# Reading a Nanobody Interface on a Colicin D Immunity Protein, One Swap at a Time

The target is a Colicin D immunity protein domain-containing protein from *Saprospira grandis*. Immunity proteins of this kind are best known for shielding bacteria from their own toxins.

Target sequence: MLKKIATDINRLADMIWGEDYYDETEIDEFATAIDVDLGLYQLDSRKRYDPELEELRLKFIKILADWESIR

The binder is a nanobody, a single antibody domain of 116 residues that reaches its target mainly through three loops: CDR1, CDR2 and CDR3. Numbering runs straight along each chain as shown.

Starting nanobody: QVQLQESGGGLVQAGGSLRLSCAASGNIRSIQATGWYRQAPGKEREFVAGIAREKTDYADSVKGRFTISRDNAKNTVYLQMNSLKPEDTAVYYCAALLKYTGTLYWGQGTQVTVSS

This is the structural model for those sequences.
Amino acid sequence: MLKKIATDINRLADMIWGEDYYDETEIDEFATAIDVDLGLYQLDSRKRYDPELEELRLKFIKILADWESIR
Amino acid sequence: QVQLQESGGGLVQAGGSLRLSCAASGNIRSIQATGWYRQAPGKEREFVAGIAREKTDYADSVKGRFTISRDNAKNTVYLQMNSLKPEDTAVYYCAALLKYTGTLYWGQGTQVTVSS
Repeated sequence: MLKKIATDINRLADMIWGEDYYDETEIDEFATAIDVDLGLYQLDSRKRYDPELEELRLKFIKILADWESIR
Repeated sequence: QVQLQESGGGLVQAGGSLRLSCAASGNIRSIQATGWYRQAPGKEREFVAGIAREKTDYADSVKGRFTISRDNAKNTVYLQMNSLKPEDTAVYYCAALLKYTGTLYWGQGTQVTVSS
């Protein structure tokens, strides 16, 4: 699960900043899918304090903030 | 700040059904995911089921018997509990996970008692 989330976060960054064009709807839909997976993973109390999860969460939040600032 | 109100707990015979409700109010647009948890006497609180948008997840012990769902018009998350067993006896809590901070807001809990 964390490997998939990490891969998807990197792909989201590439969709926003990469060479290929994606419209806002495509970016928003993909960001939403990451948010859903991250949220469900965080609900498991055994995994909530995982430092790798925390790093991915902070990276995702920064990408979303940057995206919001330019759209 | 989010407020959560659980309801629907009670006493039921083994094999029976109950539906729990978790009504959310306040800054509900900040909720990333909603979960149900339970705590039996002398045990740690454990994850039961979670929902984010249309995706759901369940603890192995409840798969096939419990269903989590959401009514967006009422800002309410439900836990349908079927084929109840005495081991399901616990206080059930709903919790909302907030975007960005990852903060959990908890309800006050509702007692479910399953008699044999």

All the structures and outcomes here were computed; none was measured in a lab.

In the starting model, CDR1 put Q32 beside the target's D35 and G39, with hydrogen bonds to D35's side chain and backbone, while A33 sat against G39 and L43. In CDR2, A52, R53 and K55 covered target residues T32, V36 and L40, and K55 also formed a salt bridge with D37. In CDR3, L97 rested on G39 and Q42, Y100 met R57 and I61, and L104 lay against R48. Two framework residues, Y37 and F47, reached L43. The binder therefore faced a surface with a greasy center (V36, L40, L43) and acidic residues close by (D35, D37).

Each round below tried one or two swaps on the baseline, meaning the best design so far. A swap was kept only if the prediction improved.

## G to I at position 50, with R to V at position 53

Both positions are in CDR2. G50 only grazed the target's L40 and L43, while R53 lay along T32 and V36. The swaps put a branched, greasy side chain at each.

The pair brought a large predicted loss, and the baseline stayed as it was. The variant's pose was too uncertain to read new contacts from. One possible reason is crowding, since isoleucine adds bulk where glycine had no side chain, but the round can't separate the two swaps.

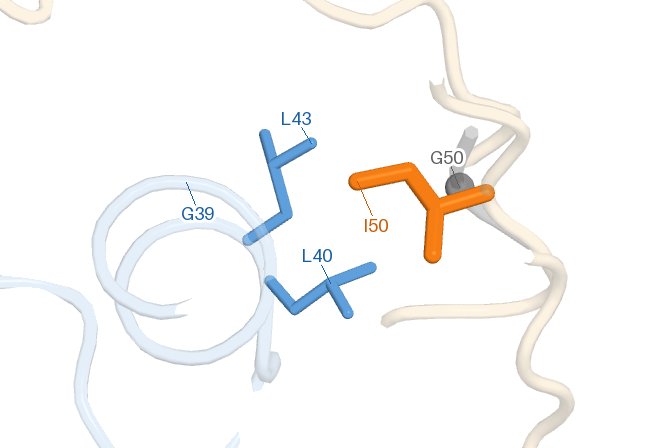
Close-up of G to I at position 50 near target residues G39, L40 and L43, with the old side chain gray, the new one orange and the target's residues blue. Only one of the repeated predictions is pictured each time, with dashes for its possible hydrogen bonds; the text follows the consensus of the predictions, so the two can differ.

## G to H at position 35

G35 closes CDR1, at the edge of the framework, and made only slight contact with the target's L43. Histidine adds a ring that can also form hydrogen bonds.

This was a large predicted loss, so glycine stayed. Again the model gave no trustworthy placement. The added size may be the problem, though the contacts can't confirm it.

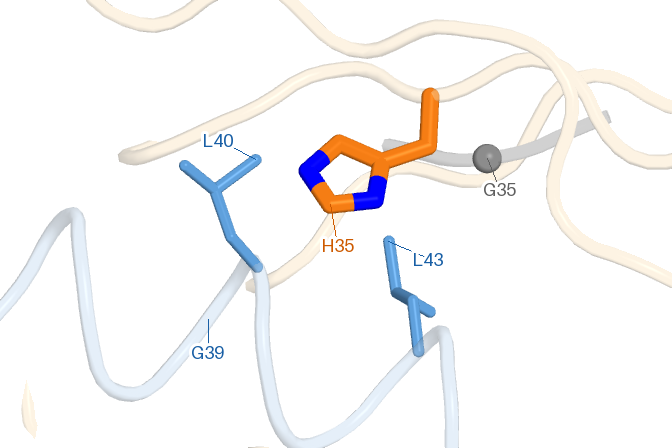
Close-up of G to H at position 35 near target residues G39, L40 and L43.

## L to H at position 97

L97, in CDR3, rested on the target's G39 and Q42. Histidine is also a mid-sized side chain, but a far more polar one.

The result was a predicted loss, plain but not as deep as in the earlier rounds, and L97 stayed in the baseline. The new contacts couldn't be settled. Losing leucine's greasy surface is a likely cause.

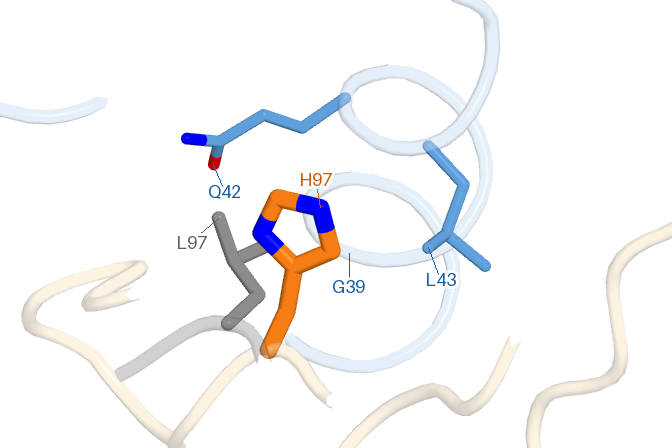
Close-up of L to H at position 97 near target residues G39, Q42 and L43.

## G to S at position 35

Back at G35, with its faint touch on L43, the newcomer was serine, among the smallest side chains available. It makes a gentler test of the position than histidine did.

Even so, the round ended in a large predicted loss, and the baseline kept its glycine. No reliable pose emerged. With histidine and serine both failing here, the position may tolerate hardly any side chain at all.

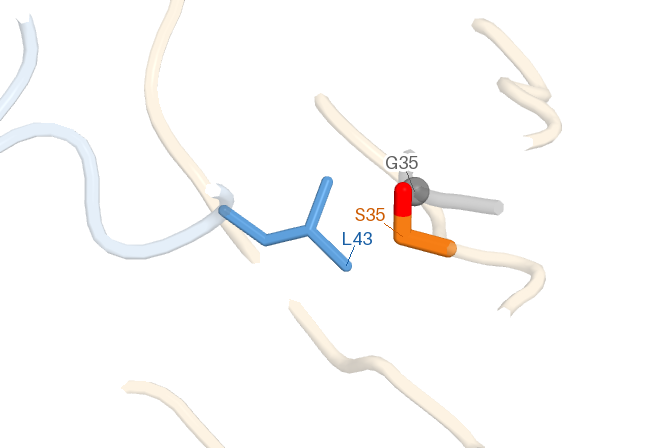
Close-up of G to S at position 35 near target residue L43.

## A to L at position 52, with K to G at position 55

These CDR2 neighbors both covered the target's V36 and L40, and K55 added its salt bridge with D37. The swaps enlarged the first side chain and removed the second entirely.

A large predicted loss followed, and neither swap was kept. The interface could no longer be modelled with confidence. Giving up lysine's charge opposite an aspartate probably hurt, but the bigger residue at 52 may share the blame.

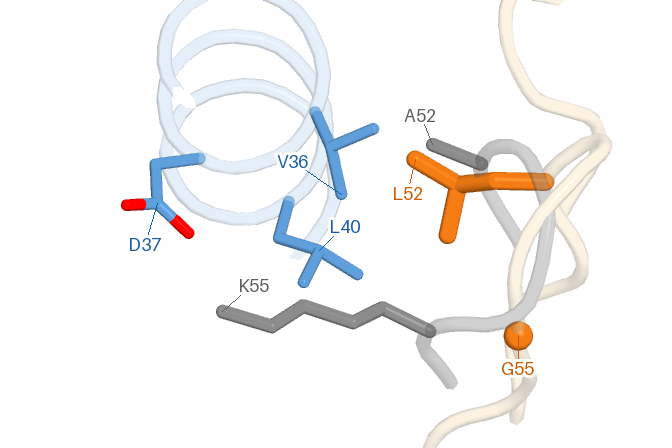
Close-up of A to L at position 52 and K to G at position 55 near target residues V36, D37 and L40.

## Q to Y at position 32

Q32, in CDR1, held D35 through two hydrogen bonds, one to its side chain and one to its backbone, and also lay against G39. Tyrosine can still form hydrogen bonds, but it brings a large aromatic ring.

The prediction was a large loss, and Q32 remained. With the pose unresolved, it is unclear whether any bond to D35 survived. The ring may simply be too big for this spot.

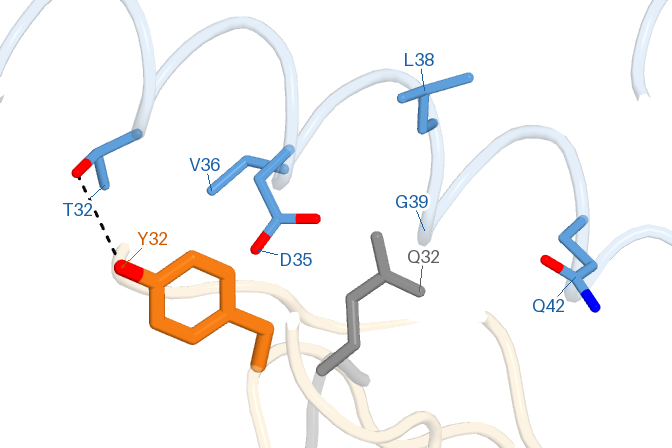
Close-up of Q to Y at position 32 near target residues T32, D35, V36, L38, G39 and Q42.

## G to Y at position 35, with Y to F at position 100

This round paired G35, which barely met L43, with Y100 in CDR3. Y100 rested on the target's I61, and its backbone hydrogen-bonded to R57. Phenylalanine keeps the ring of tyrosine but drops the hydroxyl group.

Together they gave a large predicted loss, and the baseline held. No dependable contacts came out of the model. Bulk at 35 is a reasonable suspect, given the earlier swaps there, but this round alone says nothing firm about position 100.

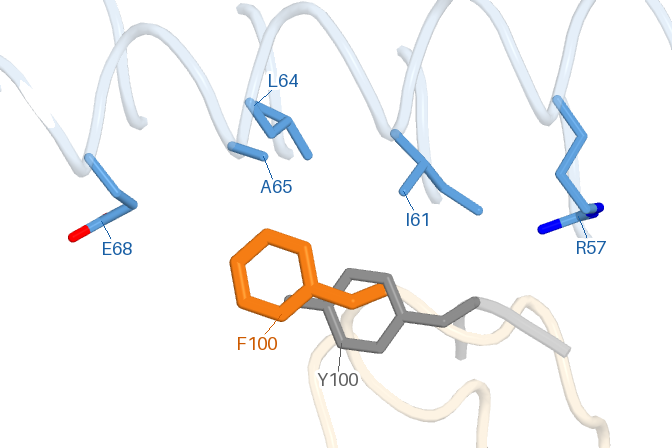
Close-up of Y to F at position 100 near target residues R57, I61, L64, A65 and E68.

## G to R at position 50

G50 returned, still only skimming L40 and L43. Arginine is long and positively charged, a very different replacement from isoleucine.

It too met a large predicted loss and was dropped. The variant's arrangement on the target stayed unclear. A long, charged side chain next to two leucines is a poor match on both size and polarity.

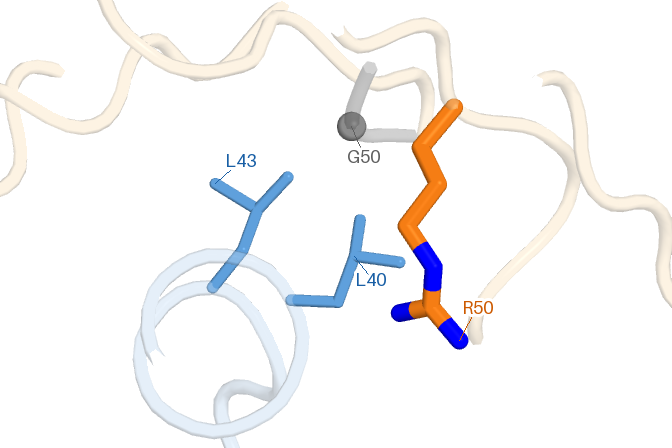
Close-up of G to R at position 50 near target residues L40 and L43.

## L to F at position 97

L97 still sat against the target's G39 and Q42. Phenylalanine is greasy like leucine, but larger and flat.

The outcome was a predicted loss of ordinary size, so leucine stayed. This time the contacts could be read: F97 kept Q42 and lost G39. Greasiness alone therefore seems not to be enough, and leucine's shape may suit the spot better.

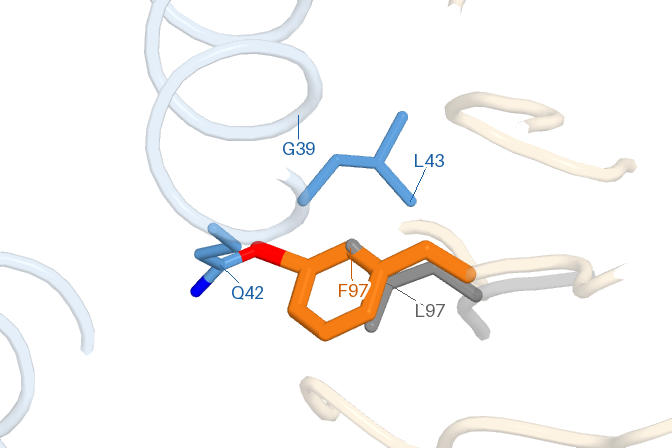
Close-up of L to F at position 97 near target residues G39, Q42 and L43.

## A to I at position 52, with R to N at position 53

A52 covered V36 and L40, and R53 covered T32 and V36. The swaps offered a larger greasy residue at 52 and a shorter, uncharged one at 53.

The prediction was a large loss, and both original residues stayed. No clear pose was available to explain it. Asparagine has less length than arginine to spread over T32 and V36, yet the added bulk at 52 could matter just as much.

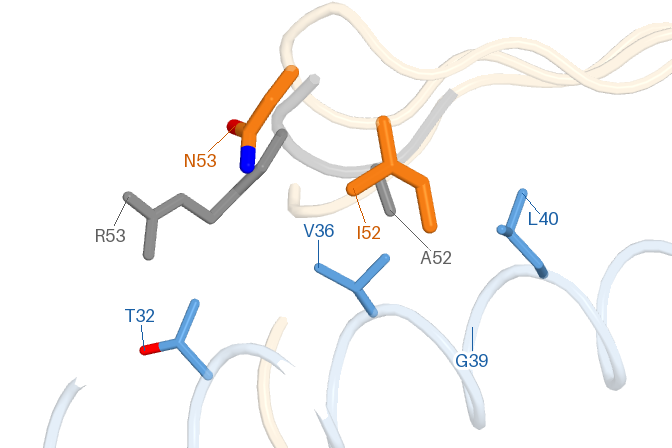
Close-up of A to I at position 52 and R to N at position 53 near target residues T32, V36, G39 and L40.

## Q to R at position 32

Q32 still made its two hydrogen bonds to D35 and its contact with G39. Arginine brings a positive charge to face that aspartate.

There was no predicted change to speak of, so the baseline kept glutamine. R32 formed a salt bridge with D35, stayed against D35 and G39, and added a hydrogen bond to Q42, while the binder's Y37 settled on L43. The new charge pairing perhaps only made up for the hydrogen bonds it replaced.

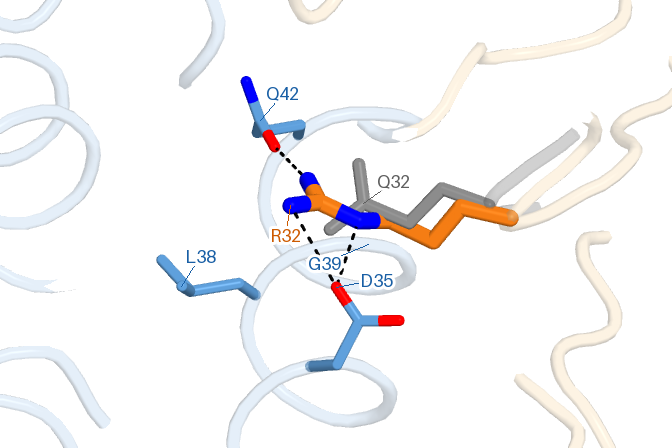
Close-up of Q to R at position 32 near target residues D35, L38, G39 and Q42.

## G to Y at position 35

Here tyrosine at 35 was tried by itself, without the change at 100. The glycine it replaced had only its marginal touch on L43.

The single swap was enough for a large predicted loss, and the baseline was unchanged. Its contacts remained undetermined. Histidine, serine and tyrosine have now all failed at 35, which fits a position with no room to spare.

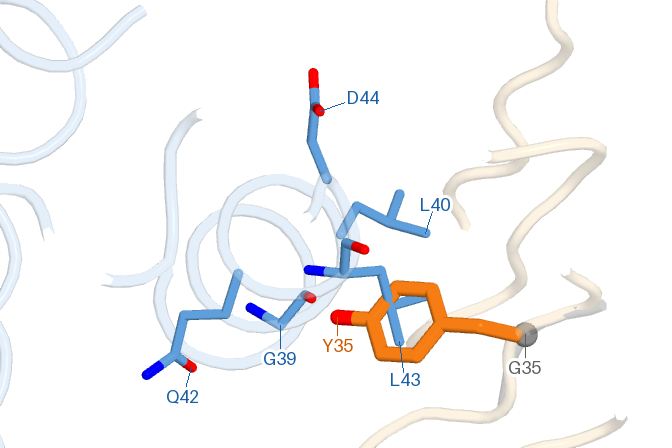
Close-up of G to Y at position 35, with the variant laid onto the earlier design's pose, near target residues G39, L40, Q42, L43 and D44.

## G to N at position 50

G50, lightly touching L40 and L43, was swapped for asparagine, which is polar, uncharged and smaller than arginine.

It was another large predicted loss, and glycine stayed. The model did not commit to a binding pose. Since greasy, charged and neutral polar side chains all failed at 50, having any side chain there may be the trouble.

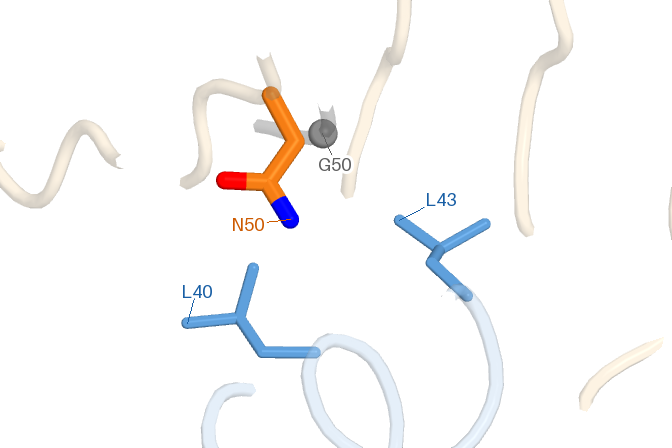
Close-up of G to N at position 50 near target residues L40 and L43.

## D to K at position 57, with T to V at position 103

D57, at the far end of CDR2, and T103, in CDR3, had no steady contact with the target. The first swap reverses a charge, and the second trades a polar side chain for a greasy one of similar size.

The pair gave a predicted gain, and both swaps joined the baseline. K57 formed a salt bridge with the target's D44, while V103 still touched nothing steadily. The new charge pairing is the likelier source, though the swaps were never tested apart. Elsewhere, Y37 and L97 now met L43, and Q32 met V36. Q32 lost its bond to D35's backbone and its contact with G39, and Y100 left I61.

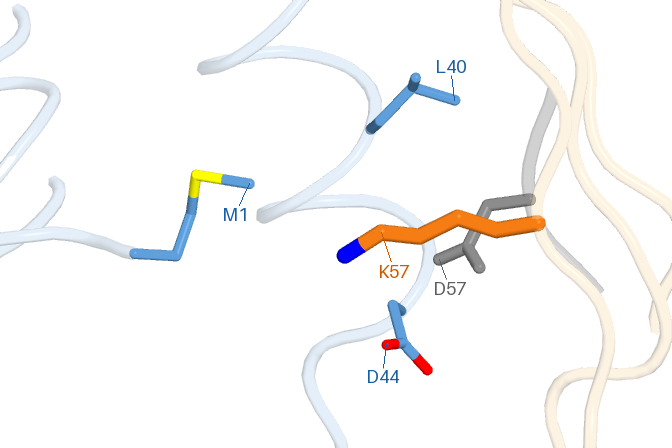
Close-up of D to K at position 57 near target residues M1, L40 and D44.

## Q to S at position 32

In the updated baseline, Q32 hydrogen-bonded to D35's side chain and lay against D35 and V36. Serine is much shorter but still polar.

This was a predicted gain, and S32 was carried forward. It kept the hydrogen bond to D35 and gave up the broader contact. The contacts alone don't explain why less coverage should score better; a compact polar residue may simply fit more easily.

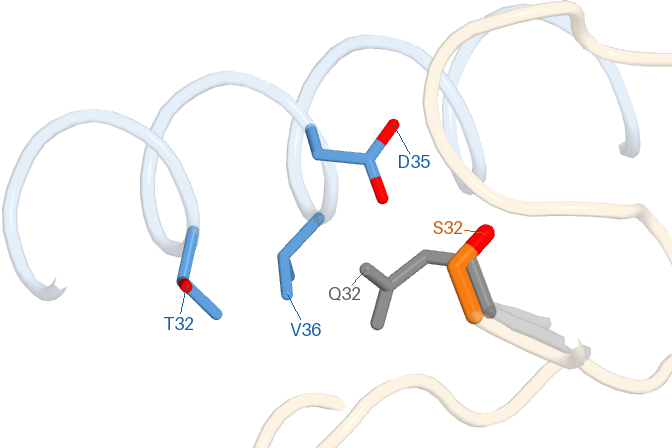
Close-up of Q to S at position 32 near target residues T32, D35 and V36.

## K to H at position 99

K99, in CDR3, came only marginally close to the target's D35. Histidine is shorter and usually carries little charge at neutral pH.

The swap led to a predicted loss, and lysine stayed. Yet H99 hydrogen-bonded to D35 and rested on it, A33 regained L43, and T101's backbone bonded to R57. Against that, L97 lost L43 and Y100's backbone lost D35. Weaker positive charge near an aspartate may also have counted.

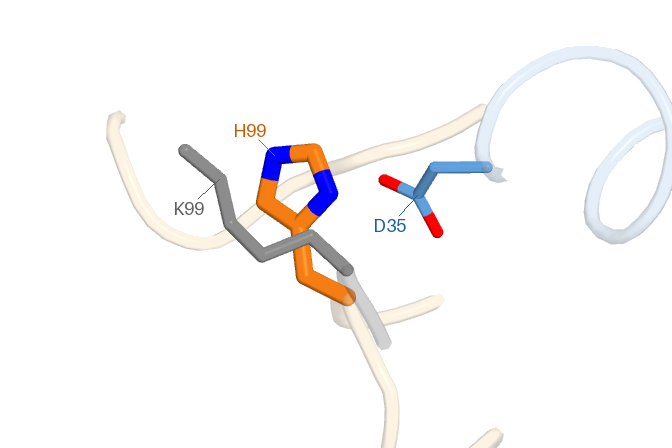
Close-up of K to H at position 99 near target residue D35.

## L to E at position 104

L104, late in CDR3, had leaned on R48 in the starting design but by now only skimmed L43. Glutamate replaces its greasy side chain with a negatively charged one.

The result was a large predicted gain, and E104 entered the baseline. It hydrogen-bonded to the target's Q42, and the binder's T101 came to rest on I61. A polar partner for Q42 was probably worth more than a leucine with little to cover.

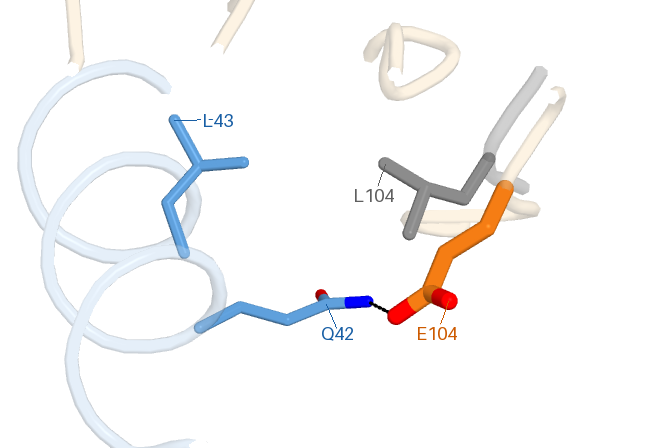
Close-up of L to E at position 104 near target residues Q42 and L43.

## The final design

The last baseline is the best design overall. It carries Q to S at position 32, D to K at 57, T to V at 103 and L to E at 104, and amounts to a large predicted gain over the start.

Final nanobody: QVQLQESGGGLVQAGGSLRLSCAASGNIRSISATGWYRQAPGKEREFVAGIAREKTKYADSVKGRFTISRDNAKNTVYLQMNSLKPEDTAVYYCAALLKYTGVEYWGQGTQVTVSS

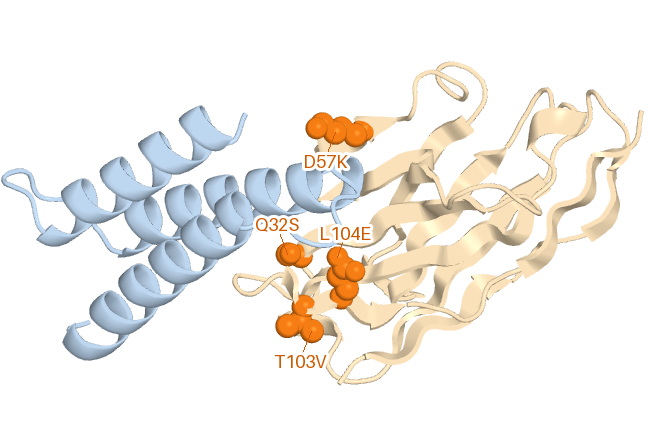
The whole final complex, with the target pale blue, the binder pale orange and the side chains that differ from the start shown as orange spheres.

## What this target wants from a binder

The predictions favor a greasy center with charged and polar contacts around it. In the final model, A52 and K55 cover the target's V36 and L40, R53 covers T32 and V36, and L97 sits on G39, Q42 and L43. Leucine is the best residue tried at 97, ahead of both histidine and phenylalanine. Small A52, long R53 and charged K55 look worth keeping, but their replacements were only tested in pairs, so none is proven essential by itself.

Around that center, the target's acidic residues favor positive partners: K55 for D37, K57 for D44 and R53 for E29. Charge is not a universal answer, though. At 32, arginine paired with D35 and gained nothing, while small, polar serine did better on a later baseline. At 104, glutamate's link to Q42 was favored over leucine. At 99, lysine beat histidine even though histidine made more direct contact with D35.

The clearest warning concerns glycines 35 and 50. Every side chain tried at either one came with a large predicted loss, so both are best left bare. Tyrosine at 32 is also best avoided. Y100 remains an open question, because its only swap came alongside a harmful one at 35, and V103 has no visible contact to justify credit.